# Nanobody replacements against an Immunity 53 family protein from Fibrella

Target sequence: MNELQSTLQWISDWFKVNCDGDWEHENQIMIQTISNPGWLLTVDLSDTTLENIEREETFDNSETDWYFYTISEKKFTGSGDLSKLPSLLYAFQENALLSQE

Starting nanobody, numbered sequentially along the chain: QVQLQESGGGLVQAGGSLRLSCAASEHIDGVLLLGWFRQAPGKEREFVAAISLNIPSTYYADSVKGRFTISRDNAKRTQYLQMSSLKPEDTAVYYCAAIGPDISFTSPESVDYWGQGTQVTVSS

All structures and binding effects here were computed rather than measured, and could be mistaken.

## Trial 1: I103V

In summary, I103V was a predicted improvement over the starting design and became the reference. Both isoleucine and valine at this CDR3 position only grazed target Leu97. Nearby, binder Pro101 gained a backbone hydrogen bond to target Trp10, while binder Thr58 lost one to target Arg55. The shorter side chain may have let the loop settle differently, but its own contacts did not explain the gain.

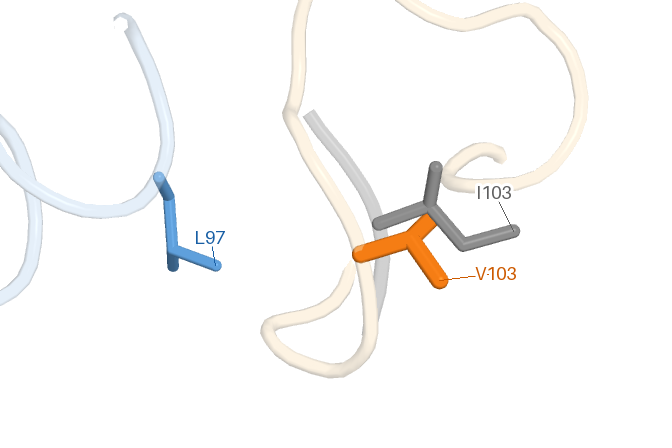
I103V beside target Leu97, with the old side chain gray, the new one orange and target residues blue. Throughout, dashed lines are the polar contacts of just the one model drawn; the text counts only contacts that most of the models share.

## Trial 2: L32I/N54Y

L32I/N54Y, when placed in the reference, left predicted binding about where it was. In CDR1, Leu32 had rested against target Gln93 and Glu94, whereas isoleucine only brushed Glu94 and Leu97. In CDR2, Tyr54 kept the asparagine's packing on target Tyr90 and also reached Glu3, adding packing and a hydrogen bond. A loss and a gain may have cancelled, and neither replacement was kept.

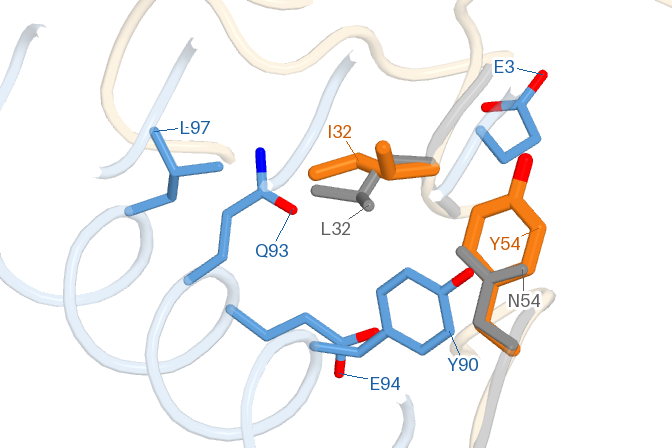
L32I/N54Y with target Glu3, Tyr90, Gln93, Glu94 and Leu97.

## Trial 3: S57T

With S57T applied, predicted binding was sharply reduced. Ser57 in CDR2 had hydrogen-bonded to Glu57, on a strand of the target. Threonine lost that bond and made only faint contact with target Arg55 and Tyr67. It still had a hydroxyl, so the added methyl group probably fitted poorly and kept the hydroxyl from lining up.

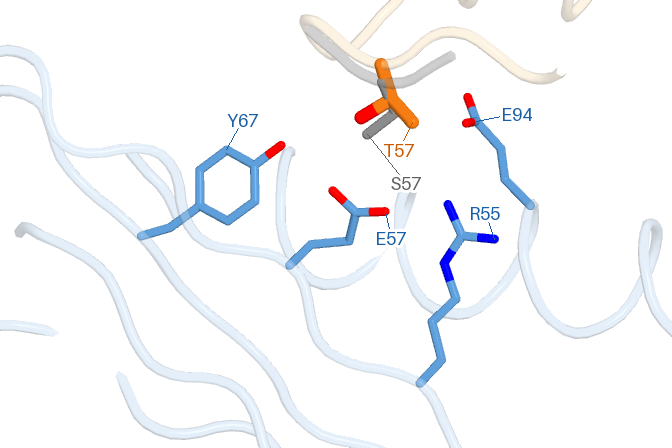
S57T among target Arg55, Glu57, Tyr67 and Glu94.

## Trial 4: N54R

When N54R was applied, the modelled interaction strengthened, and this became the reference. Asn54 had simply packed on target Tyr90. Arginine kept that contact, lay against Glu3, formed salt bridges with Glu3 and Glu94, and hydrogen-bonded to Thr7 and Gln93. A long, positively charged side chain seemed well suited to this acidic patch on the target's helices.

Elsewhere, binder Thr58 recovered its backbone bond to target Arg55. Binder Leu32 lost its packing on Glu94, and Pro101 its bond to Trp10.

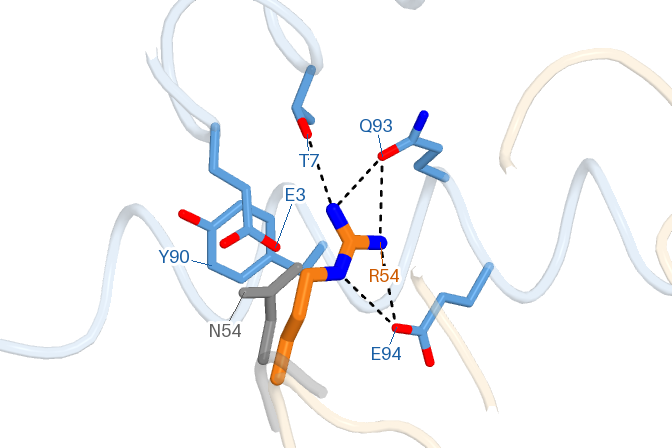
N54R with target Glu3, Thr7, Tyr90, Gln93 and Glu94.

## Trial 5: T106E

Against the reference, T106E was predicted to give a poorer binder. Thr106 in CDR3 had hydrogen-bonded to Glu101, the target's last residue. Glutamate gave up that bond and lay against target Leu98 and Ser99 instead. Exchanging a hydrogen-bond donor for a negative charge near an acidic residue was a plausible cause.

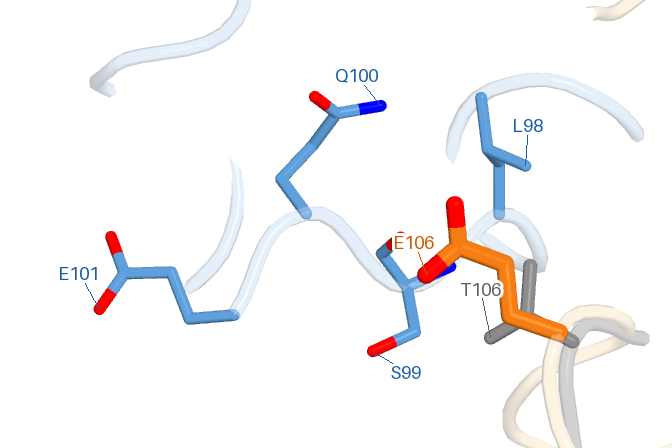
T106E beside target Leu98, Ser99, Gln100 and Glu101.

## Trial 6: S57G/F105V

The predicted result for S57G/F105V was a roughly neutral change, so the reference stayed. Gly57 made no stable contact, forfeiting the bond to target Glu57. Phe105 in CDR3 had packed on target Glu94, Leu97 and Leu98, with a backbone-to-backbone hydrogen bond to Leu97. The nanobody now shifted position, and Val105 sat against target Trp10, Asp13 and Val17.

Binder Ser104 lost its bond to the Leu97 backbone, but binder Leu33 moved onto Glu94 and Leu98, and framework Phe47 onto Leu98. This new packing may have offset the losses, though the two replacements could not be judged separately.

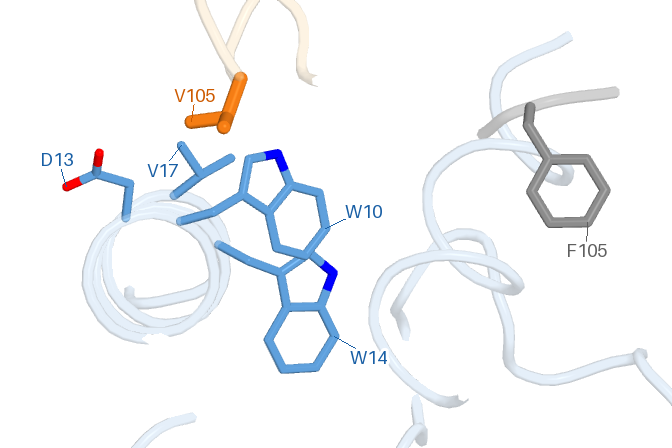
F105V with target Trp10, Asp13, Trp14 and Val17, the old binder superimposed on the new pose.

## Trial 7: L33I/T58V

Placing L33I/T58V in the reference left computed binding essentially unmoved, and the pair was not kept. Ile33 in CDR1 packed on target Glu94, which leucine had only skimmed. Val58 in CDR2 retained the bond to target Arg55, which came from the backbone and needed no hydroxyl.

Binder Leu32 gained packing on target Glu3, and binder Asp102 bonded to Ser6 and packed on Trp10. Binder Phe105 lost its backbone bond to Leu97, so the changes may have balanced out.

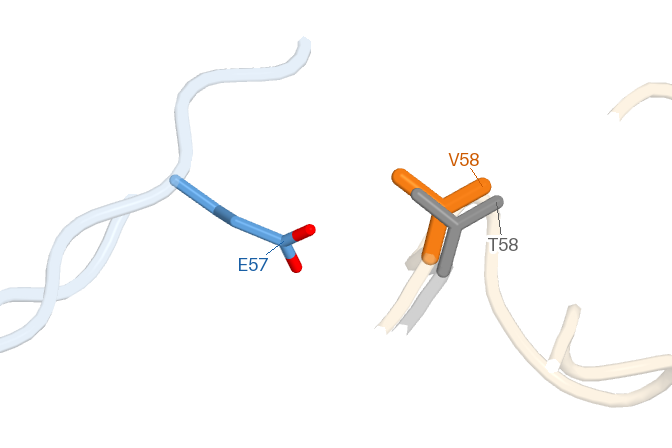
T58V near target Glu57.

## Trial 8: S57Y

With S57Y in place, binding was expected to be greatly reduced. Where serine had bonded to target Glu57, tyrosine gave no reliable bound arrangement, so no new contacts could be read. Together with the threonine result, this suggested little room for anything larger than serine.

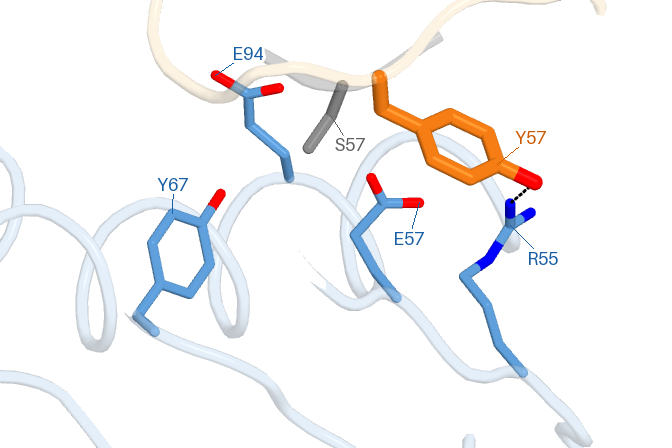
S57Y with target Arg55, Glu57, Tyr67 and Glu94.

## Trial 9: P101W

Applying P101W weakened the predicted interaction. Pro101 in CDR3 had made only glancing contact with target Trp10, Gln93 and Leu97, while tryptophan packed on Ser6 and Gln93. The firmer contacts did not account for the decline. Proline restricts the backbone, so it may have been helping to shape the loop.

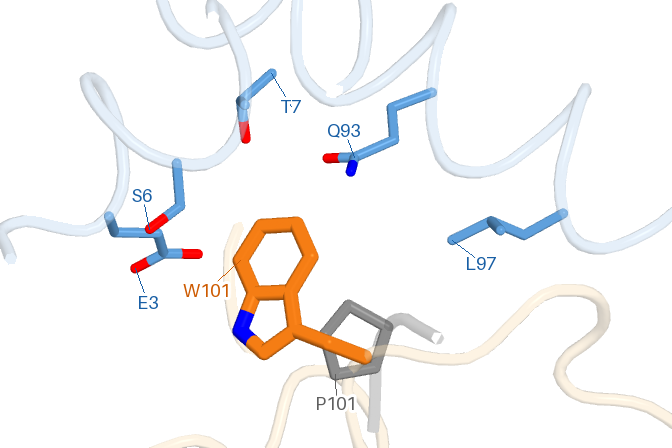
P101W with target Glu3, Ser6, Thr7, Gln93 and Leu97.

## Trial 10: F105W

Compared with the reference, F105W left the nanobody a poorer binder in the prediction. Tryptophan kept only the packing on target Leu98, losing the phenylalanine's contacts with Glu94 and Leu97, including the backbone bond. Binder Leu32 gained packing on Leu97 and Leu98, and Leu33 on Leu98.

However, hydrogen bonds disappeared from binder Ser57 to target Glu57, Tyr59 to Glu94, and Ser104 to the Leu97 backbone. The larger ring apparently could not sit as phenylalanine had, and the disturbance reached CDR2.

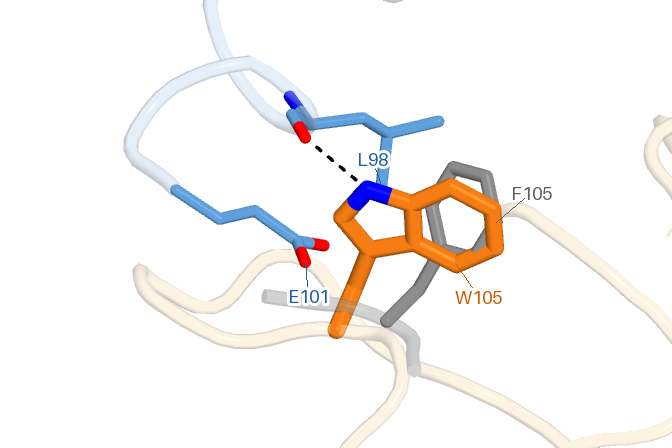
F105W beside target Leu98 and Glu101, with the old binder overlaid on the new pose.

## Trial 11: F105Y

In short, F105Y was a large predicted setback. Like tryptophan, tyrosine held on to target Leu98 alone. Binder Ser57 again lost its bond to target Glu57, and Ser104 its bond to the Leu97 backbone. The added hydroxyl may have been hard to accommodate in this largely hydrophobic spot, and no new packing appeared to compensate.

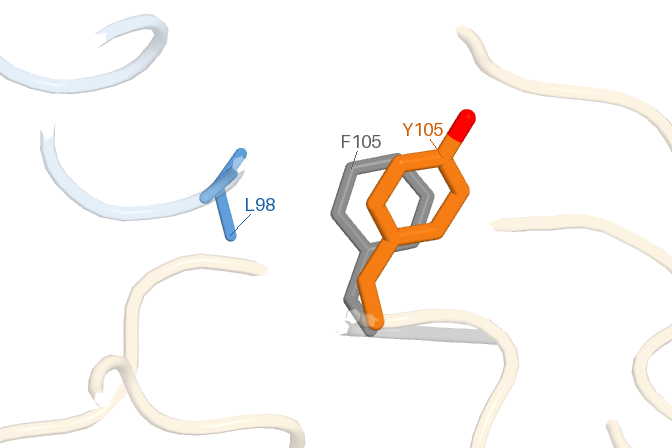
F105Y beside target Leu98, with the old binder overlaid on the new pose.

## Trial 12: S52A

S52A, once introduced into the reference, shifted predicted binding strongly for the worse. Ser52 in CDR2 had hydrogen-bonded to target Glu94, which alanine hardly reached. Binder Tyr59 also lost its bond to Glu94, as did Ser57 to Glu57 and Ser104 to the Leu97 backbone, while Leu33 gained packing on Leu98. So much disruption from removing a hydroxyl suggested that Ser52 helped hold the wider polar network together.

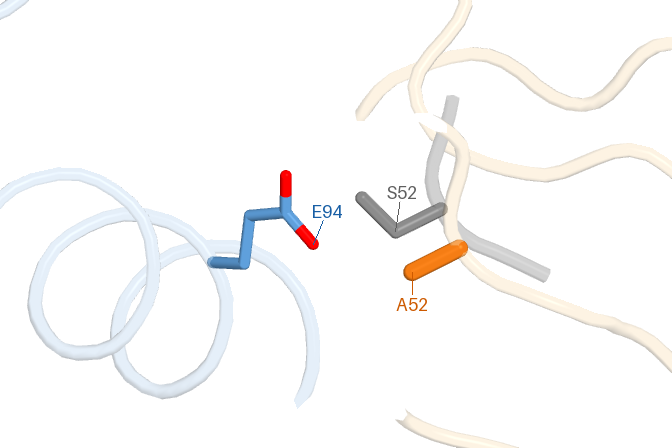
S52A next to target Glu94.

## Trial 13: I55Y

With I55Y applied, modelled binding fell steeply. Ile55 in CDR2 had nestled against target Ser87, Tyr90, Ala91 and Glu94. Tyrosine lost Ser87 but kept the rest, packed on Tyr67 and hydrogen-bonded to Tyr69. Binder Pro56 also gained a backbone bond to target Tyr67, and Ser57 a bond to Arg55.

These gains did not explain the outcome. Possibly a compact, branched side chain fitted the helix surface better than a long, flat ring.

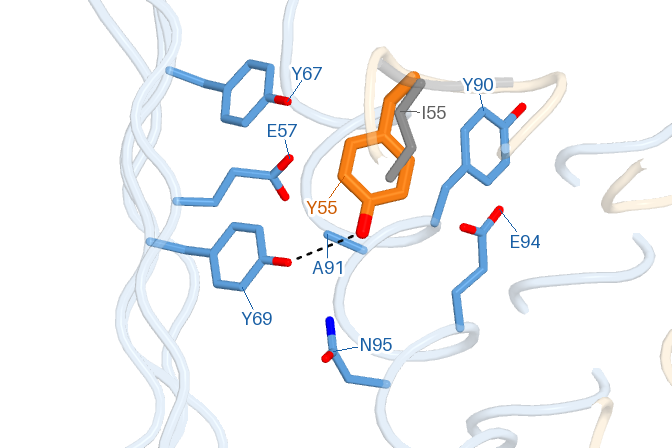
I55Y among target Glu57, Tyr67, Tyr69, Tyr90, Ala91, Glu94 and Asn95.

## Trial 14: T58V

When T58V was applied alone, the predicted interaction persisted about unchanged, and threonine stayed. Valine is similar in shape and preserved the backbone bond to target Arg55. As in trial 7, the hydroxyl at this position appeared dispensable.

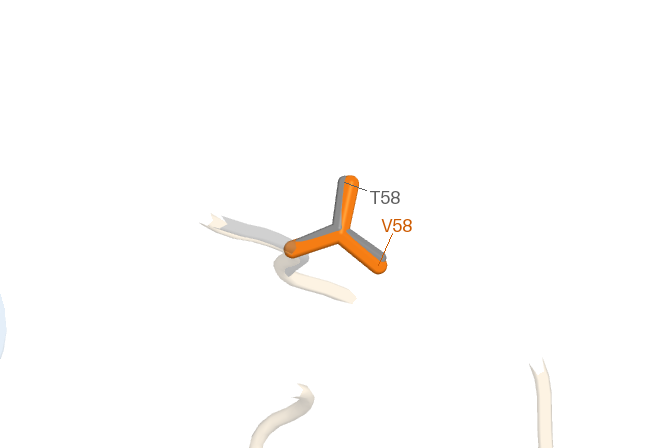
T58V, with no target residue near enough to be drawn.

## Trial 15: F105D/S107F

Against the reference, F105D/S107F was predicted to give a better binder, and both replacements were carried forward. The nanobody shifted on the target. Asp105 made no lasting contact, giving up the phenylalanine's hold on target Glu94, Leu97 and Leu98, and binder Ser104 lost its bond to the Leu97 backbone.

Meanwhile, CDR3 position 107 went from a serine with no stable contact to a phenylalanine packed on target Trp10, Trp14, Val17 and Gln100. As in trial 6, binder Leu33 settled on Glu94 and Leu98, and Phe47 on Leu98. An aromatic ring would suit the tryptophan-rich patch, and a small residue at 105 may have allowed the shift, but neither replacement was tried alone.

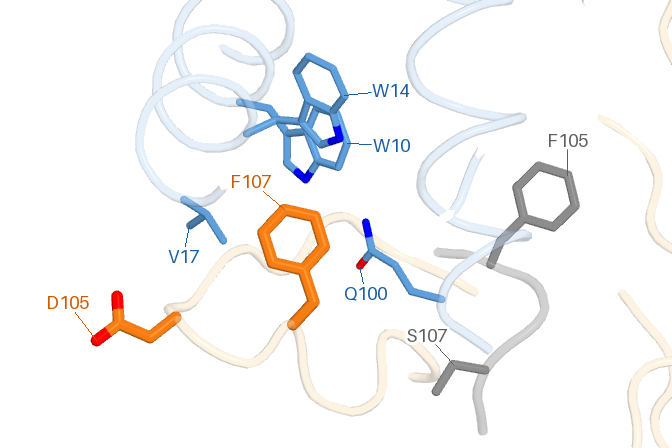
F105D/S107F with target Trp10, Trp14, Val17 and Gln100, the old binder superimposed on the new pose.

## Trial 16: S52D

The computed verdict on S52D was a severe setback. Serine had still been bonded to target Glu94 in the new reference, but aspartate yielded no dependable model of the complex. Like alanine, it would not normally donate a hydrogen bond, and its negative charge probably repelled Glu94 as well.

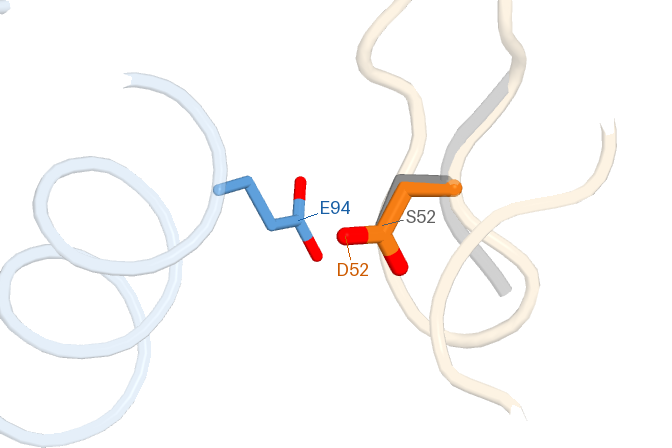
S52D near target Glu94, with the variant overlaid on the earlier design's pose.

## Trial 17: S57I

S57I, when placed in the reference, shifted predicted binding unfavorably. Isoleucine traded the bond to target Glu57 for packing on Tyr67. Binder Pro56 came off target Phe59 and Thr58 lost its backbone bond to Arg55, although Ser110 gained a bond to the Leu97 backbone. Extra bulk here again seemed to disturb the fit against the target's strands.

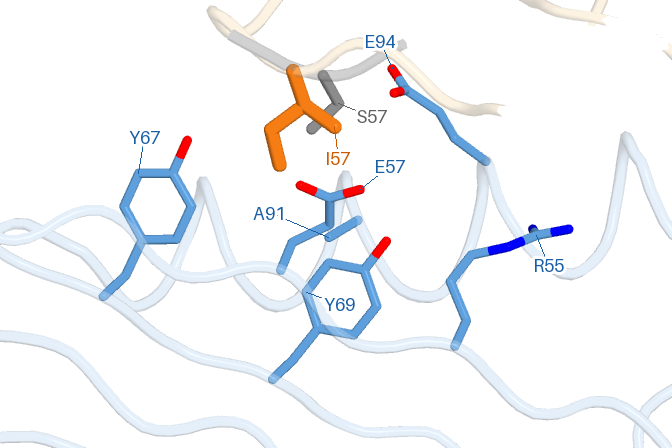
S57I with target Arg55, Glu57, Tyr67, Tyr69, Ala91 and Glu94.

## The final design

The best design carried I103V/N54R/F105D/S107F. It was predicted to bind far better than the start, and its interface was modelled with confidence.

Final sequence: QVQLQESGGGLVQAGGSLRLSCAASEHIDGVLLLGWFRQAPGKEREFVAAISLRIPSTYYADSVKGRFTISRDNAKRTQYLQMSSLKPEDTAVYYCAAIGPDVSDTFPESVDYWGQGTQVTVSS

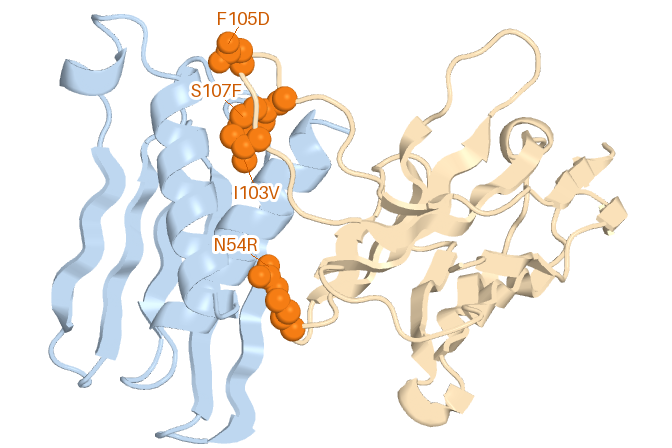
The final complex, with the target pale blue, the binder pale orange and side chains that differ from the start as orange spheres.

## What this target wants from a binder

The predictions favored a CDR2 built around target Glu94. Binder Ser52 and Tyr59 hydrogen-bonded to it, and a long, positive Arg54 bridged it to Glu3. Compact, hydrophobic Ile55 covered target Tyr90 and Ala91. Along the target's strands, Pro56 packed on Phe59 and Tyr67, a small Ser57 bonded to Glu57, and position 58 bonded to Arg55 through its backbone, accepting threonine or valine.

They also favored hydrophobic cover on the helices. Binder Leu33, Phe47, Ala50 and Tyr59 gathered around target Leu98, with framework Phe37 nearby on Glu101. In CDR3, Val103 met target Trp10, and aromatic Phe107, introduced together with Asp105, covered Trp10, Trp14 and Val17.

The predictions argued against removing the hydroxyl or adding negative charge at binder position 52, putting tyrosine at 55, or going larger than serine at 57. In the earlier pose, they also disfavored tryptophan at 101, tryptophan or tyrosine at 105, and glutamate at 106. Added contacts alone were a poor guide, and keeping the CDR2 hydrogen bonds intact was generally the safer choice.